# A minibinder against the S1 motif domain of ribosomal protein bS1

The target was an S1 motif domain from the small ribosomal subunit protein bS1 of Rhizobium meliloti.

Target sequence: GTEVEGEVKNKTEFGLFIGLDGDVDGMVHLSDLDWNRPGEQVIEEFNKGDVVRAVVLDVDVDKERISLGIK

Starting minibinder, 91 residues: SPAEERLAELRGYLTPEELELIEEYGDEKMEALRRAAREGDDEGLDDAKMAVIQAVLRELMRRHGPPSHRDVSDVYEYAMVYLKIEAVRNQ

Computed backbone of the complex, before any changes:
């Protein structure tokens, strides 16, 4: 549940990669973009450089990887 | 080197299939990657890396269905390091 804010660094058709503090990237998977609409449509609304607010869904400390959701 | 040590660590999270795909699609883009690196074109380098990652993920989707959270993250992180190393390697 923690909320974080970061910039979209890269986008694929399967997810957004969000720059976070500490040289750690967060990833928003296609399925976590909007629970009411198809992620394929929603992902087109985001562009590299956009600042987004997201919630932390999972943290893998060993990989230094954070899974995020946008709701 | 620290970058090669990082790459070796990340490699352990990928399947042989994923590693092979990254190499294959990376080879197809290697000329563009190396040109961008030589010219100091950071945006072009990122674009070329992302084109490779996108192609790999599309192929995984074709073979196995939508890539999982782990597939997307593991492929992205490894490929970003791997392609940078290969782009600047003097070969």
């Amino acid at each position: 549940g923690t909320e974080v804010e970061g910039e979209v660094k890269n986008k694929t058709e399967f997810g957004l990669f969000i720059g976070l503090d500490g040289d750690v990237d967060g990833m928003v998977h296609l399925s976590d973009l909007d629970w009411n609409r198809p992620g394929e449509q929603v992902i087109e609304e985001f562009n590299k450089g956009d600042v987004v607010r997201a919630v932390v869904l999972d943290v893998d400390v060993d990989k230094e990887r954070i899974s995020l959701g946008i709701k | 080197s620290p970058a090669e040590e990082r790459l070796a660590e990340l490699r352990g999270y990928l399947t042989p299939e994923e590693l092979e795909l990254i190499e294959e699609y990376g080879d197809e883009k290697m000329e563009a990657l190396r040109r961008a690196a030589r010219e100091g074109d950071d945006e072009g380098l990122d674009d070329a890396k992302m084109a490779v990652i996108q192609a790999v993920l599309r192929e995984l989707m074709r073979r196995h269905g939508p890539p999982s959270h782990r597939d997307v993250s593991d492929v992205y992180e490894y490929a970003m390091v791997y392609l940078k190393i290969e782009a600047v390697r003097n070969q």

The site lay across the target's strands and neighbouring loops. In the starting complex, binder helix 3 ran past target Asn10, Thr12, Glu13 and Phe14. Helix 4 crossed target Phe17 and Met27 and reached His29, Asp32, Lys63 and Arg65, while helix 1 also touched Lys63.

All structures and effects on binding were computed by a structure prediction model, not measured. Each design carried one replacement in the binder and was compared with its parent, the best design up to that point.

## The edges at target Phe14 and Lys63

The first replacement, M61A, shortened a helix 3 methionine that rested against target Phe14. For M61A, predicted binding to the target was steady. Ala61 still touched Phe14, although binder Arg58 lost its contact with that ring. A methyl group was apparently enough here, but it offered no advantage, so the parent was kept.

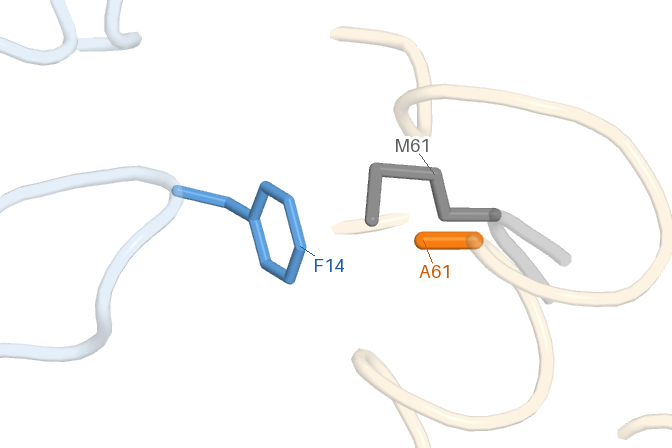
M61A beside target Phe14, with the old side chain in gray, the new one in orange and the target's residues in blue. These views use one predicted model apiece and draw its polar contacts as dashes; the text follows the consensus of the predictions, so the two can differ.

On helix 1, Y13R put an arginine in place of a tyrosine that lay against target Lys63. My read on the prediction for Y13R: probably no real difference in affinity. Arg13 stayed against Lys63 and hydrogen-bonded to its backbone, but also brought a positive charge close to target Arg65. The new bond and the repulsion may have offset each other. Tyr13 stayed.

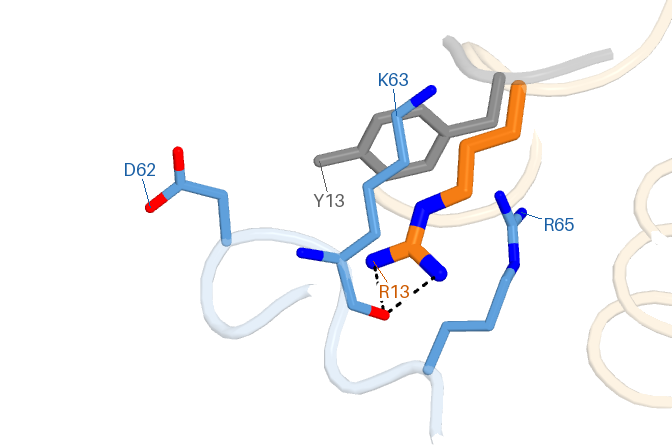
Y13R with target Asp62, Lys63 and Arg65.

## Around target Asn10, Glu13 and Phe17

Binder Tyr76, on helix 4, hydrogen-bonded to target Asn10 and lay against both Asn10 and Phe17. Y76K exchanged it for a flexible, positively charged side chain. In silico, this variant's affinity declined steeply relative to the parent. The complex could not be placed with confidence, so no contacts could be assigned to Lys76. Losing a broad ring with a polar tip was the likely cost, and the replacement was dropped.

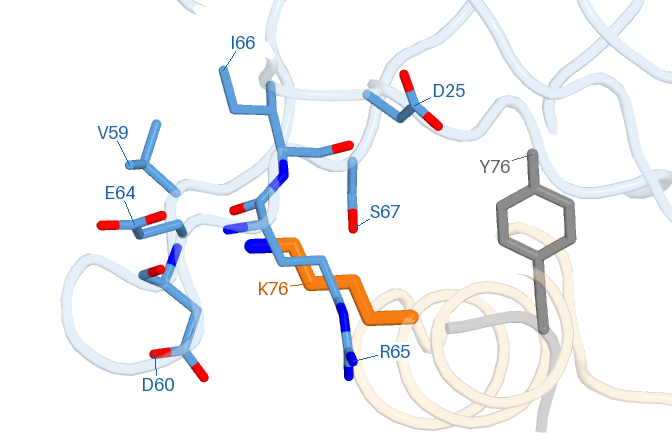
Y76K laid onto the parent's pose, with target residues including Asp25, Glu64, Arg65 and Ser67.

Next came D46Y, on helix 3, where the aspartate only grazed target Lys48. Modelled binding was greatly diminished by it. No reliable pose emerged, but a plausible explanation was that the bulky ring did not fit beside the target. A residue that makes little contact can still occupy a position with little room to spare. The parent kept Asp46.

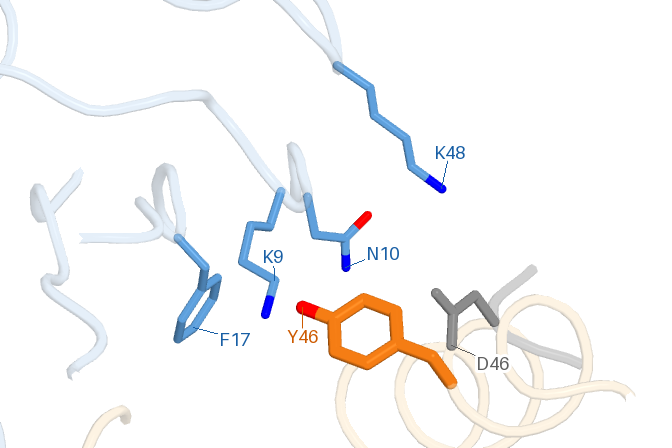
D46Y with target Lys9, Asn10, Phe17 and Lys48.

Farther along helix 3, R58W replaced an arginine that formed a salt bridge with target Glu13 and leaned on both Glu13 and Phe14. For R58W, predicted binding was lower. The tryptophan's placement was uncertain. A large, mostly nonpolar ring was probably a poor partner for the glutamate's carboxylate, even with a phenylalanine nearby, and Arg58 was retained.

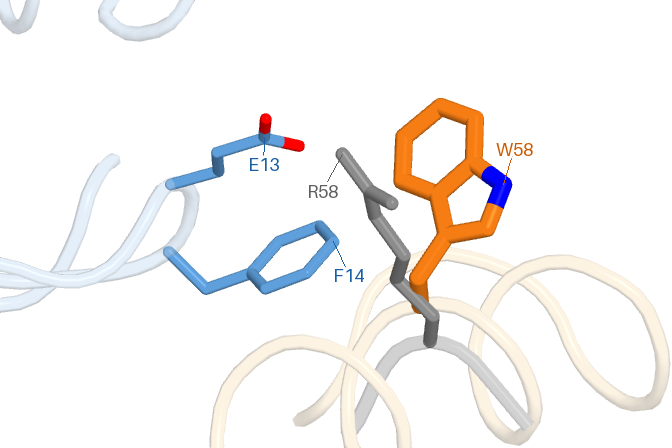
R58W with target Glu13 and Phe14.

Y76L returned to the binder tyrosine that met target Asn10 and Phe17, this time with an uncharged, hydrophobic side chain. My read on the Y76L prediction: probably a large loss in affinity. The model gave no dependable arrangement, and the design was set aside. Since leucine and lysine both fared badly, the added charge was unlikely to be the whole explanation for Y76K. The position seemed to need tyrosine's ring, its hydrogen bond or both, which these designs could not separate.

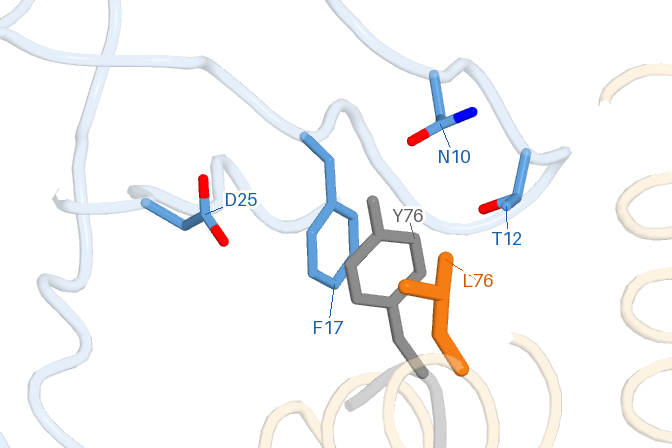
Y76L with target Asn10, Thr12, Phe17 and Asp25.

Binder Met50, on helix 3, also sat against target Asn10. M50Q kept roughly the same length but introduced a polar amide. The variant's computed affinity declined relative to the parent, and its pose was too uncertain to read. An amide beside an asparagine might look like a natural pairing, but it must shed water and align well to pay its way. Methionine's nonpolar contact apparently served better, and it was kept.

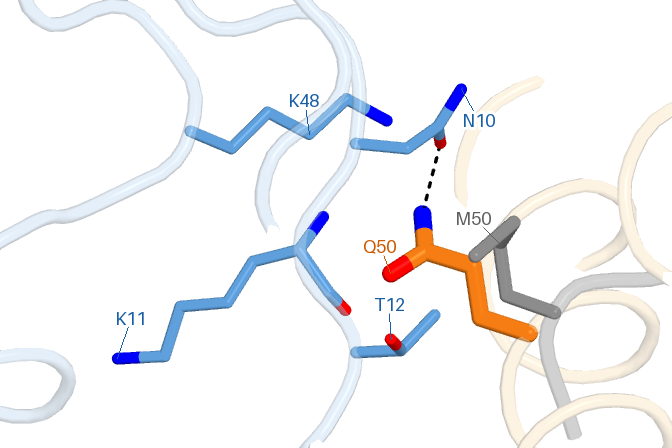
M50Q with target Asn10, Lys11, Thr12 and Lys48.

M50Y then put an aromatic ring in place of the same methionine beside target Asn10. Predicted binding was diminished by it, again without a trustworthy pose. Together, the two replacements suggested a preference for a side chain both pliable and nonpolar, with glutamine perhaps too polar and tyrosine too bulky and rigid. The parent was unchanged.

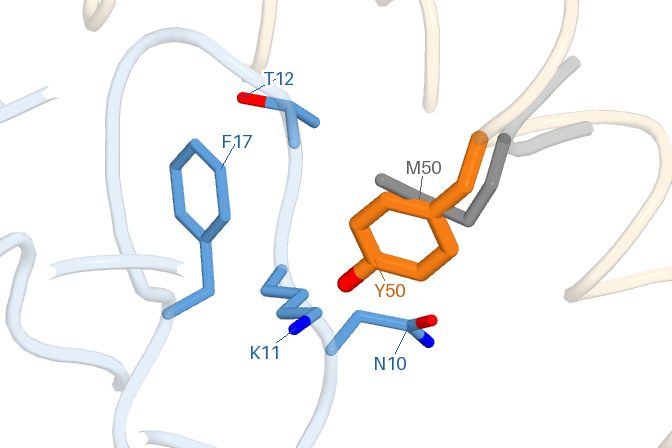
M50Y with target Asn10, Lys11, Thr12 and Phe17.

## Target Arg65 and the loops around the site

On helix 4, binder Ser73 touched target Arg65, and S73N made it a little larger while keeping it polar. For S73N, modelled binding held steady. Asn73 kept the contact with Arg65 and also reached target Met27. A small amide presumably covered too little of that nonpolar side chain to matter, and the replacement was not carried forward.

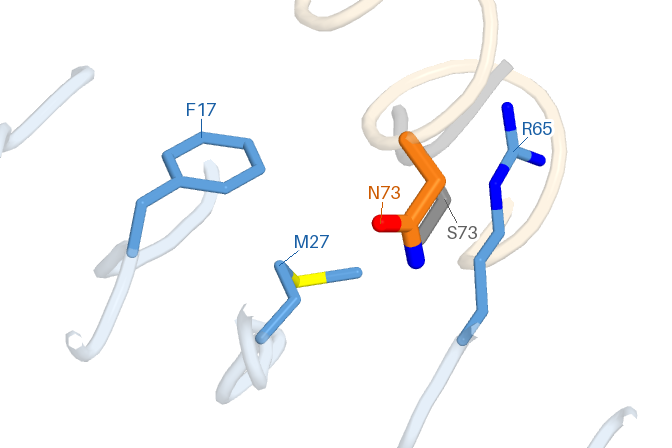
S73N with target Phe17, Met27 and Arg65.

L57V shortened the helix 3 leucine that nestled against target Thr12 and Phe14. My read on the computed result for L57V: probably a large loss in affinity. The valine's contacts could not be established. Valine is also hydrophobic, but it branches closer to the backbone, reaches less far and is less comfortable in a helix. It may have left a gap at the interface or unsettled helix 3. Leu57 remained.

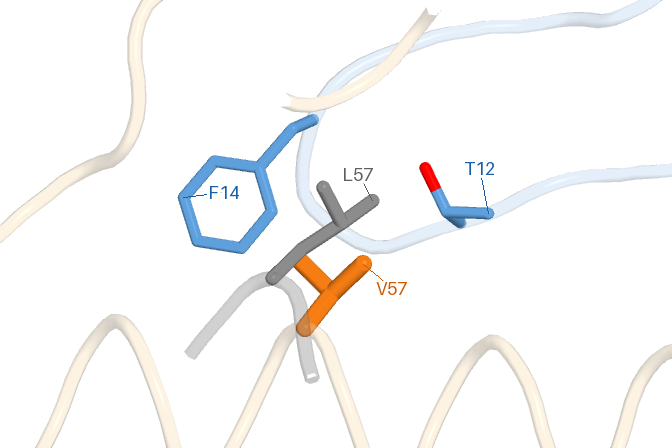
L57V with target Thr12 and Phe14.

Y13D placed a negative charge where the helix 1 tyrosine had touched target Lys63. In silico, this variant's affinity was on par with the parent's. Asp13 kept that contact and formed a salt bridge with Lys63, while binder Asp74 lost its own bridge to the same lysine. The lysine seemed simply to have changed partners. With either charge tolerated, position 13 looked permissive, and the tyrosine was left in place.

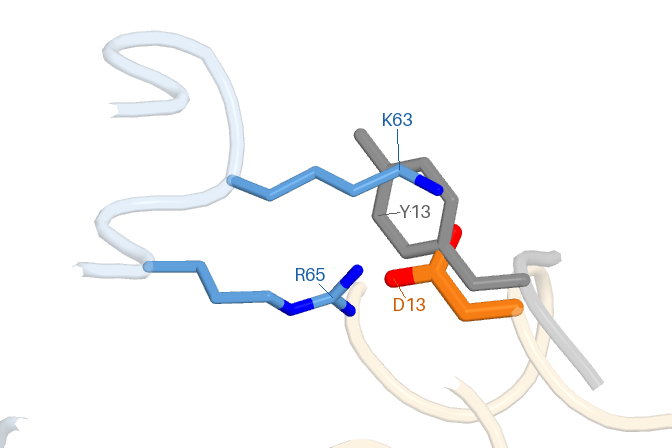
Y13D with target Lys63 and Arg65.

Near the start of helix 4, binder His69 lay against target His29 and hydrogen-bonded to target Asp32. Here the replacement was H69R, and predicted binding was essentially unaffected by it. On the target, Arg69 still met His29, hydrogen-bonded to Ser31 and formed a salt bridge with Asp32. The richer contacts brought no evident benefit, perhaps because ordering a long, well-hydrated side chain has its own cost. His69 was retained.

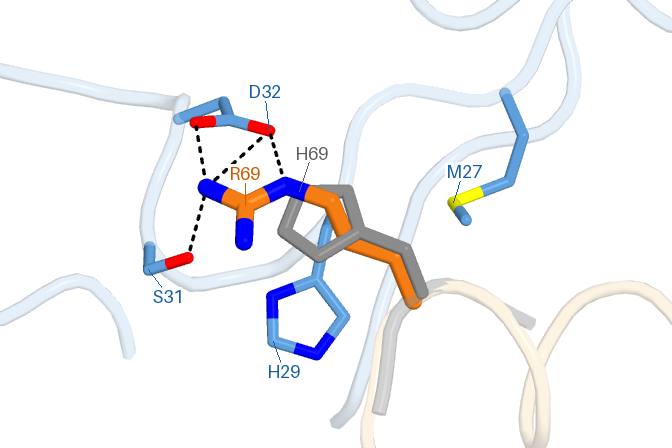
H69R with target Met27, His29, Ser31 and Asp32.

## The strand surface from target Met27 to Asn10

S73W replaced the small helix 4 serine beside target Arg65 with the largest aromatic side chain. For S73W, predicted binding was much higher, and this design became the parent. Trp73 spread across target Phe17, Asp25, Gly26, Met27 and Arg65, although binder Asp74 lost its salt bridge with target Lys63.

The likely reason was that the flat indole covered a surface that serine and asparagine were too small to span. Glycine leaves room for a ring to approach the backbone, while phenylalanine, methionine and the stem of arginine offer nonpolar surface. That packing apparently outweighed the lost charge pair.

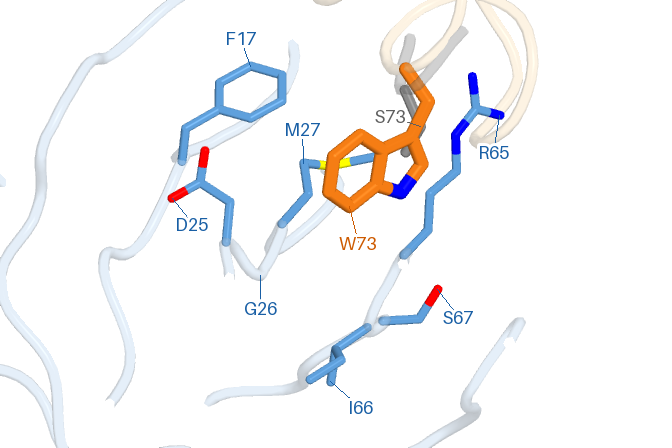
S73W with target residues including Phe17, Asp25, Gly26, Met27 and Arg65.

On the parent carrying Trp73, D46N converted the helix 3 aspartate that had brushed target Lys48 into its neutral amide. My read on the prediction for D46N: probably a gain in affinity. Asn46 formed a hydrogen bond with target Asn10. Asparagine is about the size of aspartate but can donate hydrogen bonds as well as accept them, so it plausibly found a partner without the crowding suspected for tyrosine. Removing the charge may also have helped. This design, with both Trp73 and Asn46, became the parent.

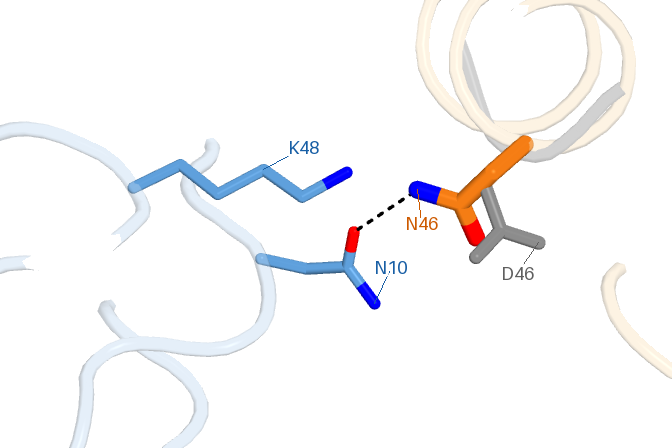
D46N with target Asn10 and Lys48.

## Binder helix 1 and the loop at target Glu13

E5A removed a negative charge from helix 1, where the glutamate had no consistent contact with the target. In silico, the E5A variant's affinity was about level with the parent's. Ala5 made no lasting contact either, so the position was probably too far from the interface to matter. Glu5 stayed.

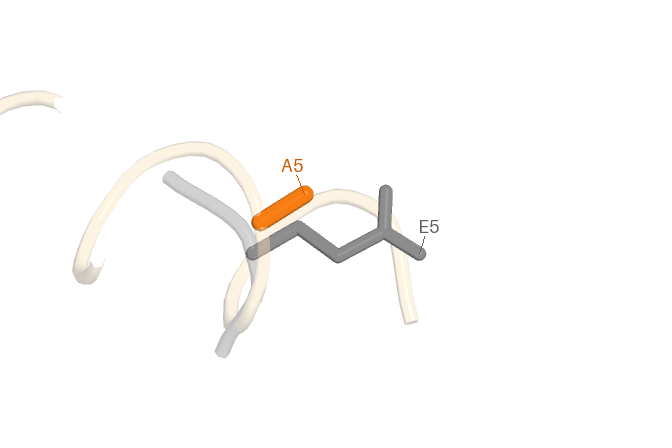
E5A, with no target residue close enough to be drawn.

R58H put a histidine in place of the helix 3 arginine, which in this parent lay against target Glu13 and formed a salt bridge with it. Modelled binding was largely unaffected by the replacement. His58 hydrogen-bonded to Glu13, and binder Gln54 gained a hydrogen bond to the same glutamate while losing contact with target Thr12. Set beside R58W, though that was made on an earlier parent, this suggested that a polar partner for Glu13 mattered more than the salt bridge itself. The parent kept Arg58.

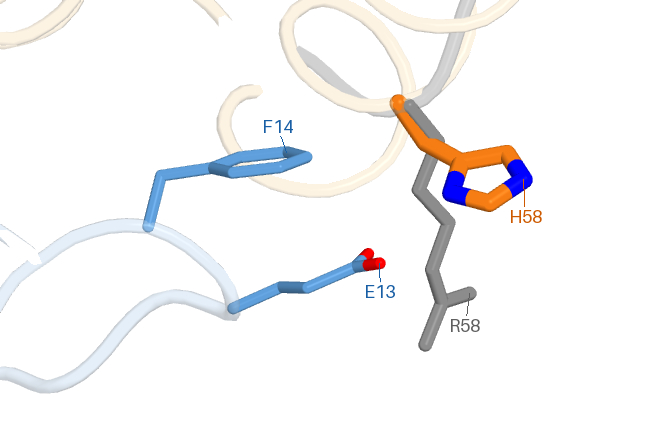
R58H with target Glu13 and Phe14.

## The whole interface

The best design carried S73W and D46N, and its predicted binding was far stronger than that of the starting minibinder.

Final sequence: SPAEERLAELRGYLTPEELELIEEYGDEKMEALRRAAREGDDEGLNDAKMAVIQAVLRELMRRHGPPSHRDVWDVYEYAMVYLKIEAVRNQ

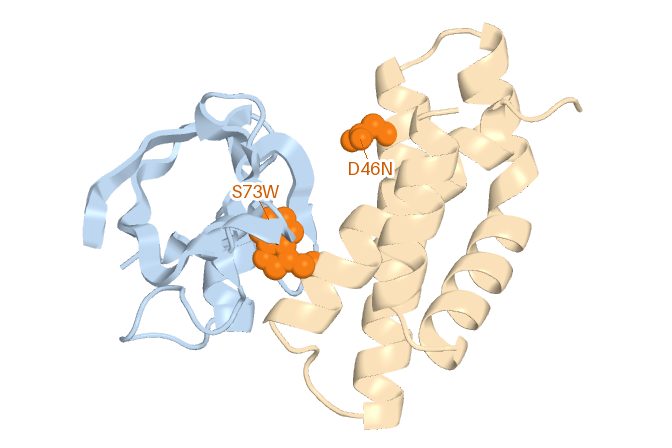
The final complex, with the target in pale blue, the binder in pale orange and the side chains changed by D46N and S73W as orange spheres.

On binder helix 4, the predictions favored aromatic side chains against the target's strands: a tryptophan at 73 covering the patch around Phe17, Gly26, Met27 and Arg65, and a tyrosine at 76 meeting Asn10 and Phe17. On helix 3, they favored leucine's reach at 57 against target Thr12 and Phe14, with a flexible, nonpolar methionine at 50 and a small neutral amide at 46 beside target Asn10. Binder position 58 suited a polar partner for target Glu13, either arginine or histidine. Binder Gln54, Pro67, Val72, Asp74 and Glu77 also made contacts but were never replaced, so their importance remained untested.

Binder positions 5, 13, 61 and 69 tolerated the replacements tried, and new salt bridges at the edges brought no predicted gain. What the predictions argued against was trading the tyrosine at 76 for lysine or leucine, shortening 57 to valine, putting glutamine at 50, or placing a bulky aromatic ring at 46, 50 or 58.